The starting design was a nanobody modelled against the strands of a DUF3861 family protein from Vibrio.

Target: MFSLMKKQKHYTVTLTQMTGTDPNTVQTLTFEFEDRECLFKIIEKLKKGDIVEDNEVPRFALGLRLIGPLVMSNRKSSLFAEFVPHFKAFMANVKKRVKKS

Starting nanobody: QVQLVESGGGLVQAGGSLRLSCAASRRTSGIAVMAWFRQAPGKEREFVAKIWNKSGIPTYGDSVKGRFTISRDNAEYLVYLQMDSLKPEDTAVYYCAAQGIISRRLPGQLYDYWGQGTQVTVSS

A model of the two together, with the target as the first chain:
């Protein structure tokens, strides 16, 4: 199969809140998203950038992939329009640190 | 709250086909996954197929792969199980199940909603 590196990848997220031993406090969030980027390659790149501790890199990487496309796809909404330049500047700085490593 | 009602079960000869339907009461937007399970007499409940509500991507149990097809009609809140090339060992009660986007269950136990089941009997 010819693999187009630009094809959408499909992800599922399952996130369980584990709080003490009370079974009534267990909650699980399950949803899907699509992304052109490979999250696992991004995690490896970000580890080299020394931006956060290694054990926090999966959290940071996932956060960026979840929020980033939403900020950009809603960039004309007043809430997001004000934020877009700051988000772009932040991402540029993240990429710069990864390249310096 | 989601209520699930199965239909389409019955008696069929080996090699034949049936289509099961599962109607959700309303609003499947709070549902992440729809699935079919089955339970034969004296056996534990077995996963048959699931479909992700957003993407429509299906997954099948090994015993039915290539013979069964799960599909959905979100406009009508319906999920279907097309069962082809039926065998006597497919005889079971078939249950529709749904996994909520937010659930009070651990991973691996996530099906919050269950139908009452529909009988499928495959004769030799």
């Amino acid at each position: 199969m010819f693999s187009l590196m630009k094809k959408q990848k499909h992800y599922t997220v399952t996130l369980t809140q584990m709080t003490g031993t009370d079974p009534n406090t267990v909650q699980t969030l399950t949803f899907e998203f699509e992304d052109r980027e490979c999250l696992f390659k991004i995690i490896e790149k970000l580890k080299k950038g020394d931006i956060v501790e290694d054990n926090e890199v999966p959290r940071f990487a996932l956060g960026l992939r979840l929020i980033g496309p939403l900020v950009m796809s809603n960039r004309k909404s007043s809430l997001f329009a004000e934020f877009v330049p700051h988000f772009k500047a932040f991402m540029a700085n993240v990429k710069k640190r990864v390249k310096k490593s | 709250q989601v209520q699930l009602v199965e239909s389409g079960g019955g008696l069929v000869q080996a090699g034949g086909s049936l289509r099961l339907s599962c109607a959700a009461s309303r609003r499947t937007s709070g549902i992440a996954v729809m699935a079919w399970f089955r339970q034969a007499p004296g056996k534990e409940r077995e996963f048959v197929a699931k479909i992700w509500n957003k993407s429509g991507i299906p997954t099948y149990g090994d015993s039915v792969k290539g013979r069964f097809t799960i599909s959905r009609d979100n406009a009508e809140y319906l999920v279907y199980l097309q069962m082809d090339s039926l065998k006597p060992e497919d005889t079971a009660v078939y249950y529709c199940a749904a996994q909520g986007i937010i659930s009070r269950r651990l991973p691996g136990q996530l099906y919050d909603y269950w139908g009452q089941g529909t009988q499928v009997t495959v004769s030799s």

CDR3 paired backbone to backbone with target Thr28 and Thr30, while CDR2 covered target His10, Thr12 and Glu32. Numbering is sequential along each chain, and mutations are always in the nanobody. Every structure and binding effect here was computed, not measured.

## Design 1

Valine went in place of Ile102, which grazed the target, and glutamate in place of Leu110, which rested on target Thr28. The predicted stability of the complex was essentially unchanged. Val102 remained peripheral and Glu110 made no lasting contact, suggesting that the leucine contributed little. The starting design remained the template.

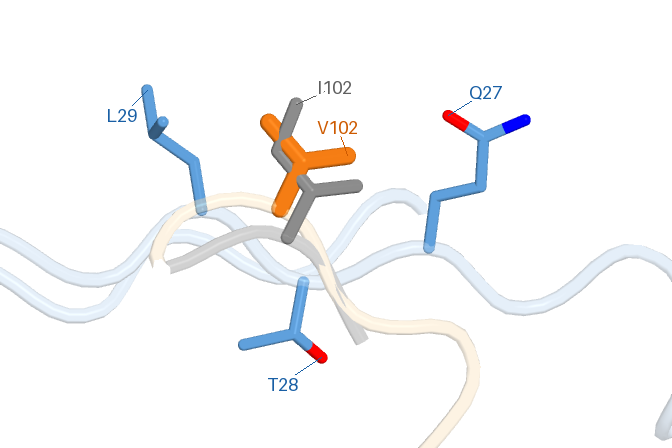
Valine in place of Ile102 near target Gln27, Thr28 and Leu29, with the old side chain gray, the new orange and target residues blue. Only one of the repeated predictions is pictured each time, with dashes for its possible hydrogen bonds; the text counts only contacts that most of the models share.

## Design 2

Isoleucine went in place of both Leu106, which lay against target Val26, and Pro107, against target Thr14. Predicted affinity rose, and this became the template. Ile106 made little contact, but Ile107 packed along target residues 24–26, and new backbone pairings joined Ile107 to target Asn24 and Arg105 to target Val26. Removing proline frees a backbone NH, which may have helped extend the pairing.

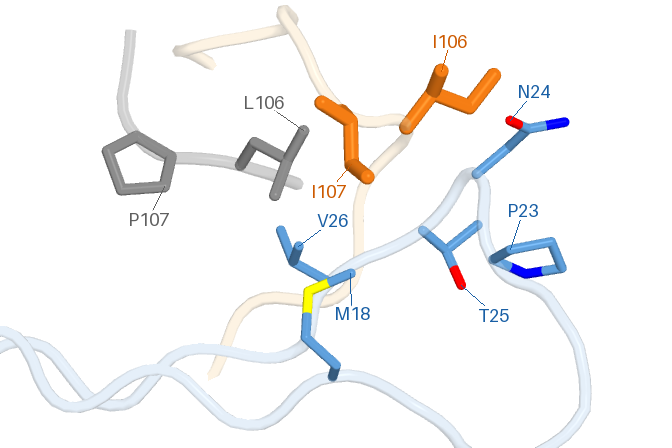
Isoleucines at 106 and 107 near target Asn24, Thr25 and Val26, with the old binder overlaid on the new pose.

## Design 3

Tyrosine went in place of Ala32, which packed against target Thr30, and arginine in place of Ile101, its backbone partner. Modelled binding was severely impaired, with no reliable pose. Either larger residue may have crowded Thr30.

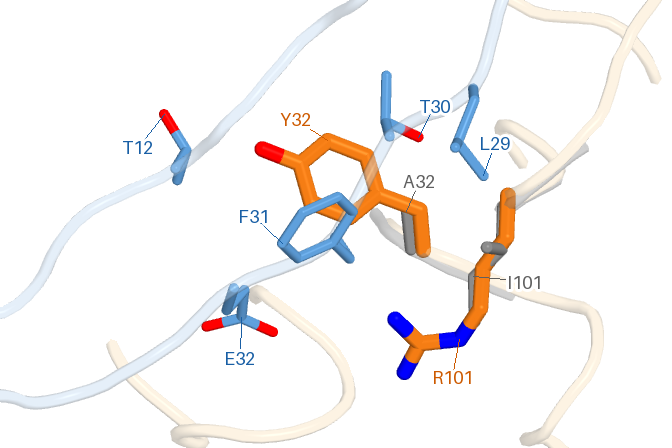
Tyrosine at 32 and arginine at 101 near target Thr30 and Glu32.

## Design 4

Valine went in place of Ile101, paired with target Thr30, and leucine in place of Ile106, which skimmed target Asn24 and Thr25. Together they had no appreciable effect on predicted binding, and the template stood. The contacts persisted, and valine, being β-branched like isoleucine, probably suited the strand equally well.

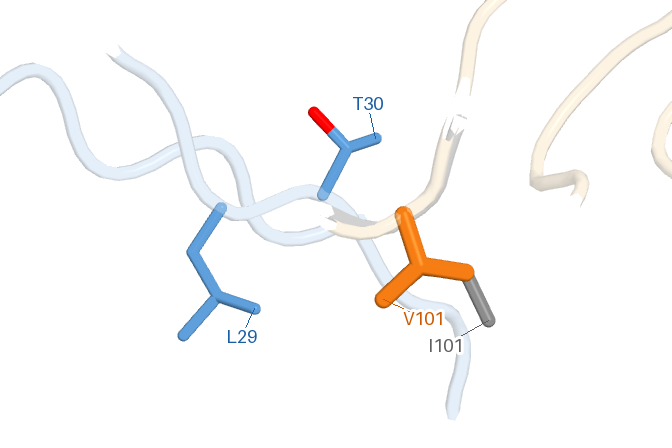
Valine at 101 near target Leu29 and Thr30.

## Design 5

Lysine went in place of Ser103, leucine in place of Arg105 and asparagine in place of the peripheral Ile106. The serine had paired with target Thr28, while the arginine hydrogen-bonded to Thr28 and paired with target Val26. Computed affinity fell far below the template's. No dependable pose emerged, perhaps because the middle of the paired strand was disturbed.

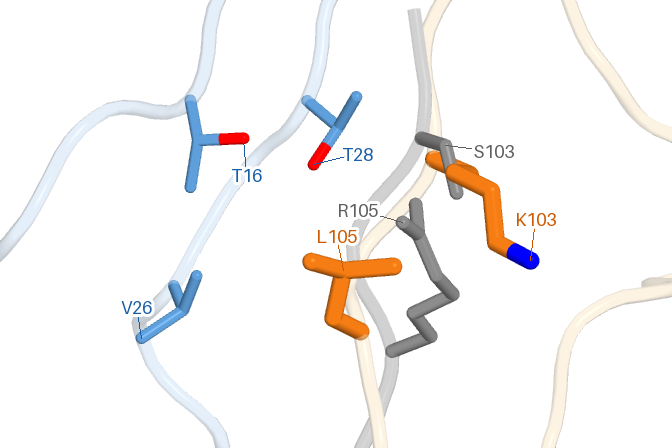
Lysine at 103 and leucine at 105 near target Val26 and Thr28.

## Design 6

Lysine went in place of Trp52, which covered target Thr12, Thr30 and Glu32, and tyrosine in place of Arg104, hydrogen-bonded to target Gln27. The prediction was much poorer binding, without a settled pose. A flexible lysine would presumably be a poor substitute for the broad indole, though either mutation could have been responsible.

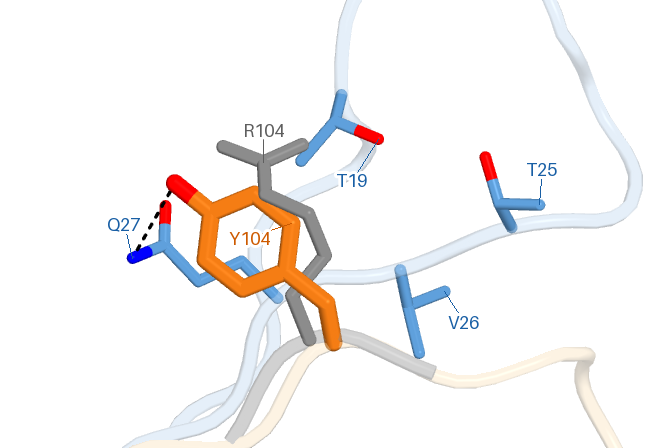
Tyrosine at 104 near target Thr25 and Gln27.

## Design 7

Valine went in place of Ile57, which leaned on target His10, and asparagine in place of Arg105, bonded to target Val26 and Thr28. The modelled complex was destabilized. The His10 contact and Val26 pairing survived, but the Thr28 bond disappeared, as did Ile107's packing on target Thr25. Asparagine was probably too short to reach Thr28.

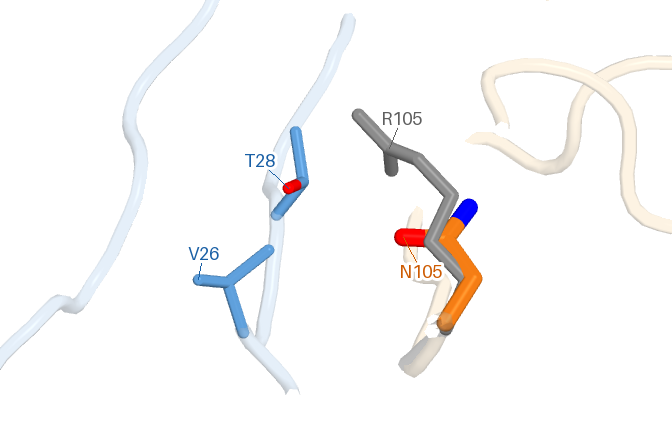
Asparagine at 105 near target Val26 and Thr28.

## Design 8

Proline went in place of Ile101, paired with target Thr30, and phenylalanine in place of Ile102, which brushed target residues 27–29. Predicted affinity dropped sharply, leaving no trustworthy pose. Proline, lacking the NH used in strand pairing, was the likelier cause.

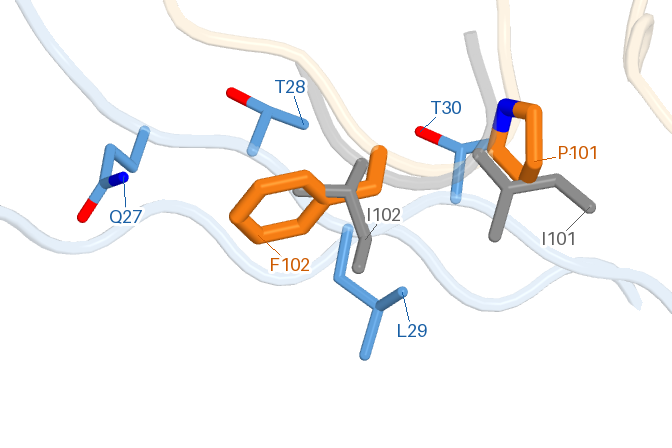
Proline at 101 and phenylalanine at 102 beside target Gln27 through Thr30.

## Design 9

Arginine went in place of Lys54, which contacted target Glu32, proline in place of the peripheral Ile106, and glutamate in place of Gln109, which had no stable contact. Modelled binding improved, and all three entered the template. Arg54 kept its hold on Glu32 and added a salt bridge to target Glu34, while the other two stayed marginal. Arginine's reach toward this acidic patch plausibly helped, although it was not tested alone.

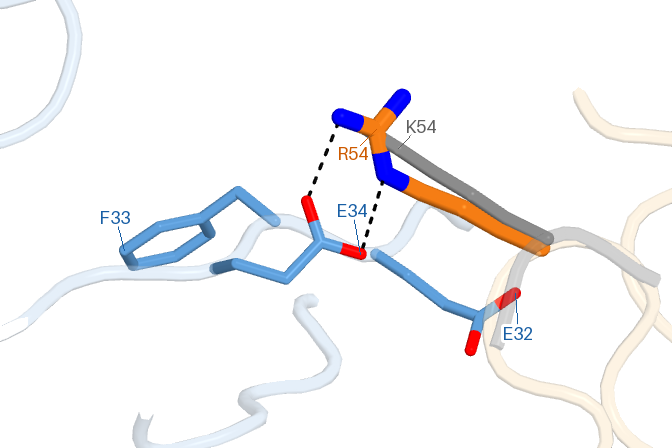
Arginine at 54 near target Glu32, Phe33 and Glu34.

## Design 10

Phenylalanine went in place of both the lightly engaged Ile102 and Arg104, now hydrogen-bonded to target Thr25 and Gln27. This impaired predicted binding. Phe102 made scant contact, and Phe104 packed on the arginine's partners without bonding to them. That polar surface seemed to prefer a polar side chain.

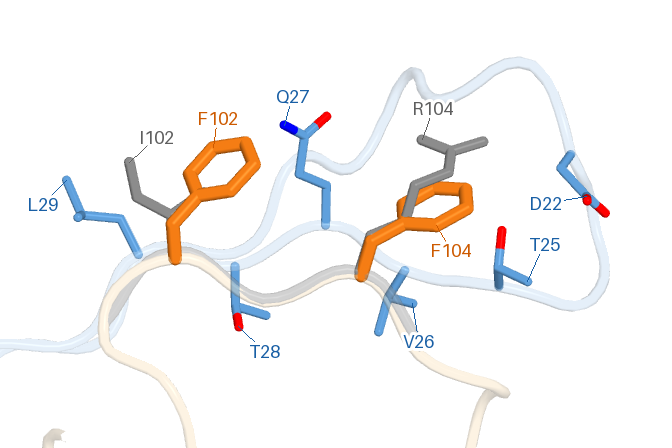
Phenylalanines at 102 and 104 near target Thr25, Gln27 and Thr28.

## Design 11

Tryptophan went in place of Asn53, which grazed target Glu32, threonine in place of Ser55, bonded to Glu32, and tyrosine in place of Arg104, bonded to target Thr25 and Gln27. Computed affinity declined. Trp53 added little and Thr55 kept its bonds, but Tyr104 bonded only to Gln27, and Arg54 lost its packing on target Glu34. Either loss might have contributed.

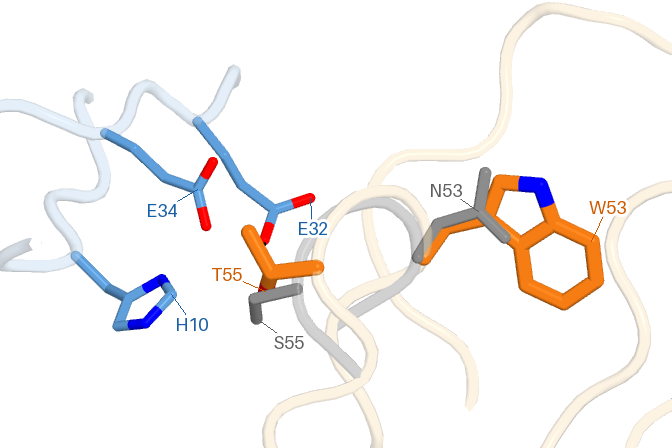
Tryptophan at 53 and threonine at 55 near target His10, Glu32 and Glu34.

## Design 12

Threonine went in place of Trp52, spread over target Thr12, Thr30 and Glu32, and histidine in place of Ser103, paired with target Thr28. Predicted binding was far poorer, with no convincing pose. Threonine probably could not cover the tryptophan's footprint, and histidine may have crowded the strand.

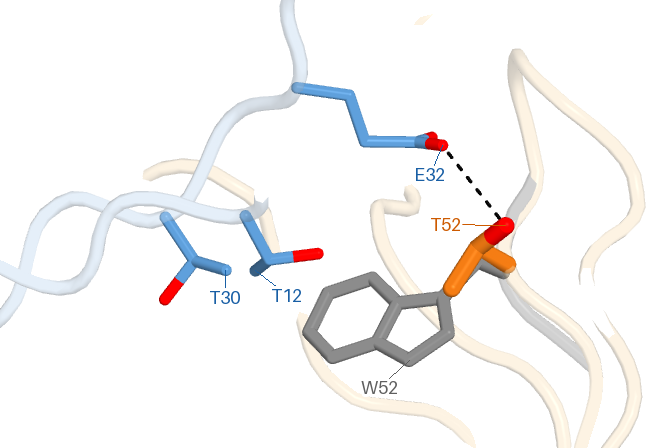
Threonine at 52 near target Thr12, Thr30 and Glu32.

## Design 13

Tyrosine went in place of both Ser55 and Arg105, and leucine in place of Arg104. Their side chains had bonded to target Glu32, Thr28, and Thr25 and Gln27, respectively. The modelled complex was greatly destabilized. Both tyrosines packed more widely, but all those bonds vanished, along with Arg54's salt bridge. Extra bulk apparently could not compensate.

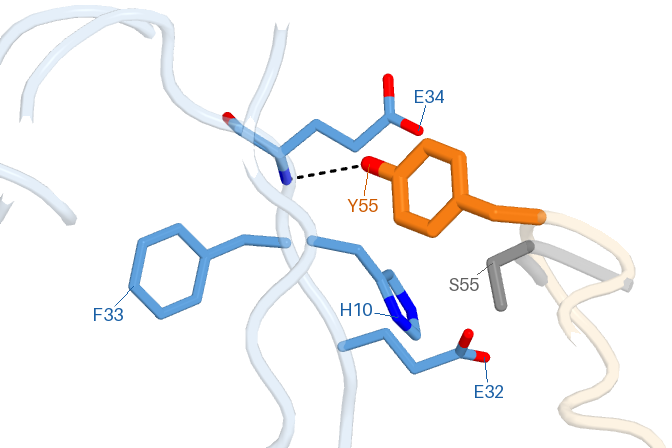
Tyrosine at 55 near target His10 and Glu32 through Glu34.

## Design 14

Alanine went in place of Ile57, resting on target His10, valine in place of Arg105, engaging target Val26 and Thr28, and asparagine in place of the peripheral Pro106. Predicted affinity came out lower. Ala57 scarcely reached His10, Val105 kept only the backbone pairing, and Asn106 stayed marginal. The shortened side chains at 57 and 105 likely gave up useful contact.

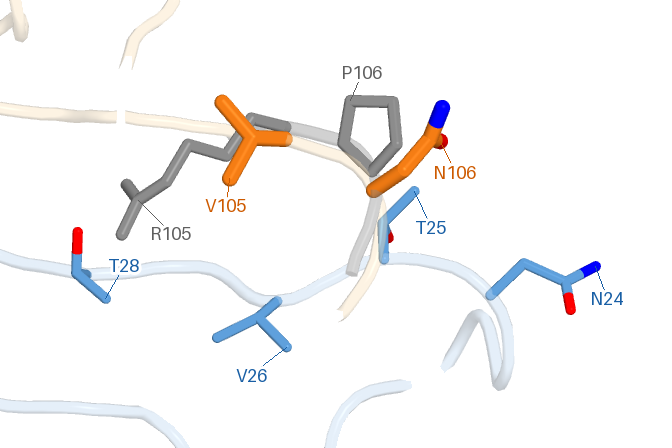
Valine at 105 and asparagine at 106 near target Asn24, Val26 and Thr28.

## Design 15

Tyrosine went in place of Arg105, bonded to target Val26 and Thr28, and methionine in place of Pro106, which skimmed target residues 24–26. Modelled binding was badly impaired. Met106 settled on target Thr16, Ile107 moved to target Thr30, and the pairings with target Asn24 and Val26 were lost. The loop appeared to have slipped out of register.

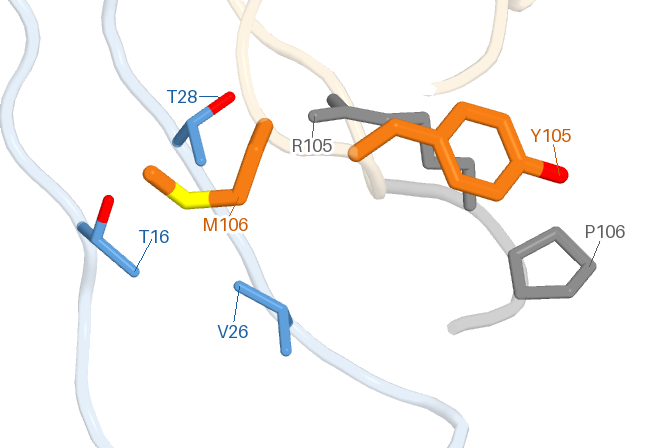
Tyrosine at 105 and methionine at 106 near target Thr16, Val26 and Thr28, with the old binder overlaid on the new pose.

## Design 16

Leucine went in place of Gln99, by now only brushing target Thr30, and proline in place of Leu110, which had lost steady contact. Predicted binding improved, and both were kept. Leu99 packed against Thr30, perhaps favoring its methyl group. Pro110 had no regular partner, so any contribution was probably indirect.

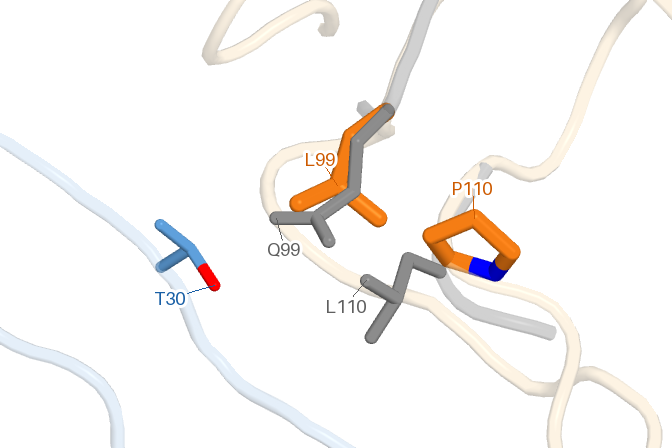
Leucine at 99 and proline at 110, shown with target Thr30.

## What the target wants

Design 16 was the best overall, combining Arg54, Leu99, Pro106, Ile107, Glu109 and Pro110. It was predicted to bind far better than the start, with moderate confidence in its interface.

Final nanobody: QVQLVESGGGLVQAGGSLRLSCAASRRTSGIAVMAWFRQAPGKEREFVAKIWNRSGIPTYGDSVKGRFTISRDNAEYLVYLQMDSLKPEDTAVYYCAALGIISRRPIGEPYDYWGQGTQVTVSS

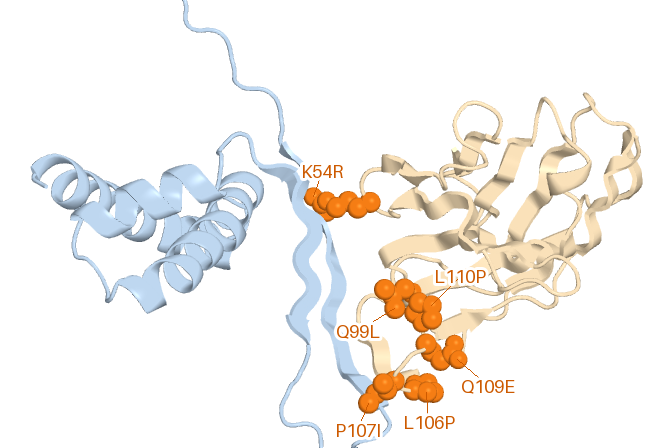
The final complex, with the target pale blue, the nanobody pale orange and side chains differing from the start as orange spheres.

The predictions favor a CDR3 strand whose positions 101, 103, 105 and 107 pair with target Thr30, Thr28, Val26 and Asn24. Isoleucine or valine suited 101, a small serine 103, and isoleucine 107, while arginines at 104 and 105 supplied hydrogen bonds to the polar surface. Around target Thr30, the models favor a small Ala32, a broad Trp52 and a nonpolar Leu99. Arg54 and Ser55 complemented target Glu32 and Glu34, with Ile57 against target His10.

Positions 102, 106, 109 and 110 made little direct contact. The predictions argue against proline at 101, bulk at 32, 55 or 103, and replacing Trp52 or either CDR3 arginine at 104 and 105, although every design changed several residues, so these individual preferences remain inferences.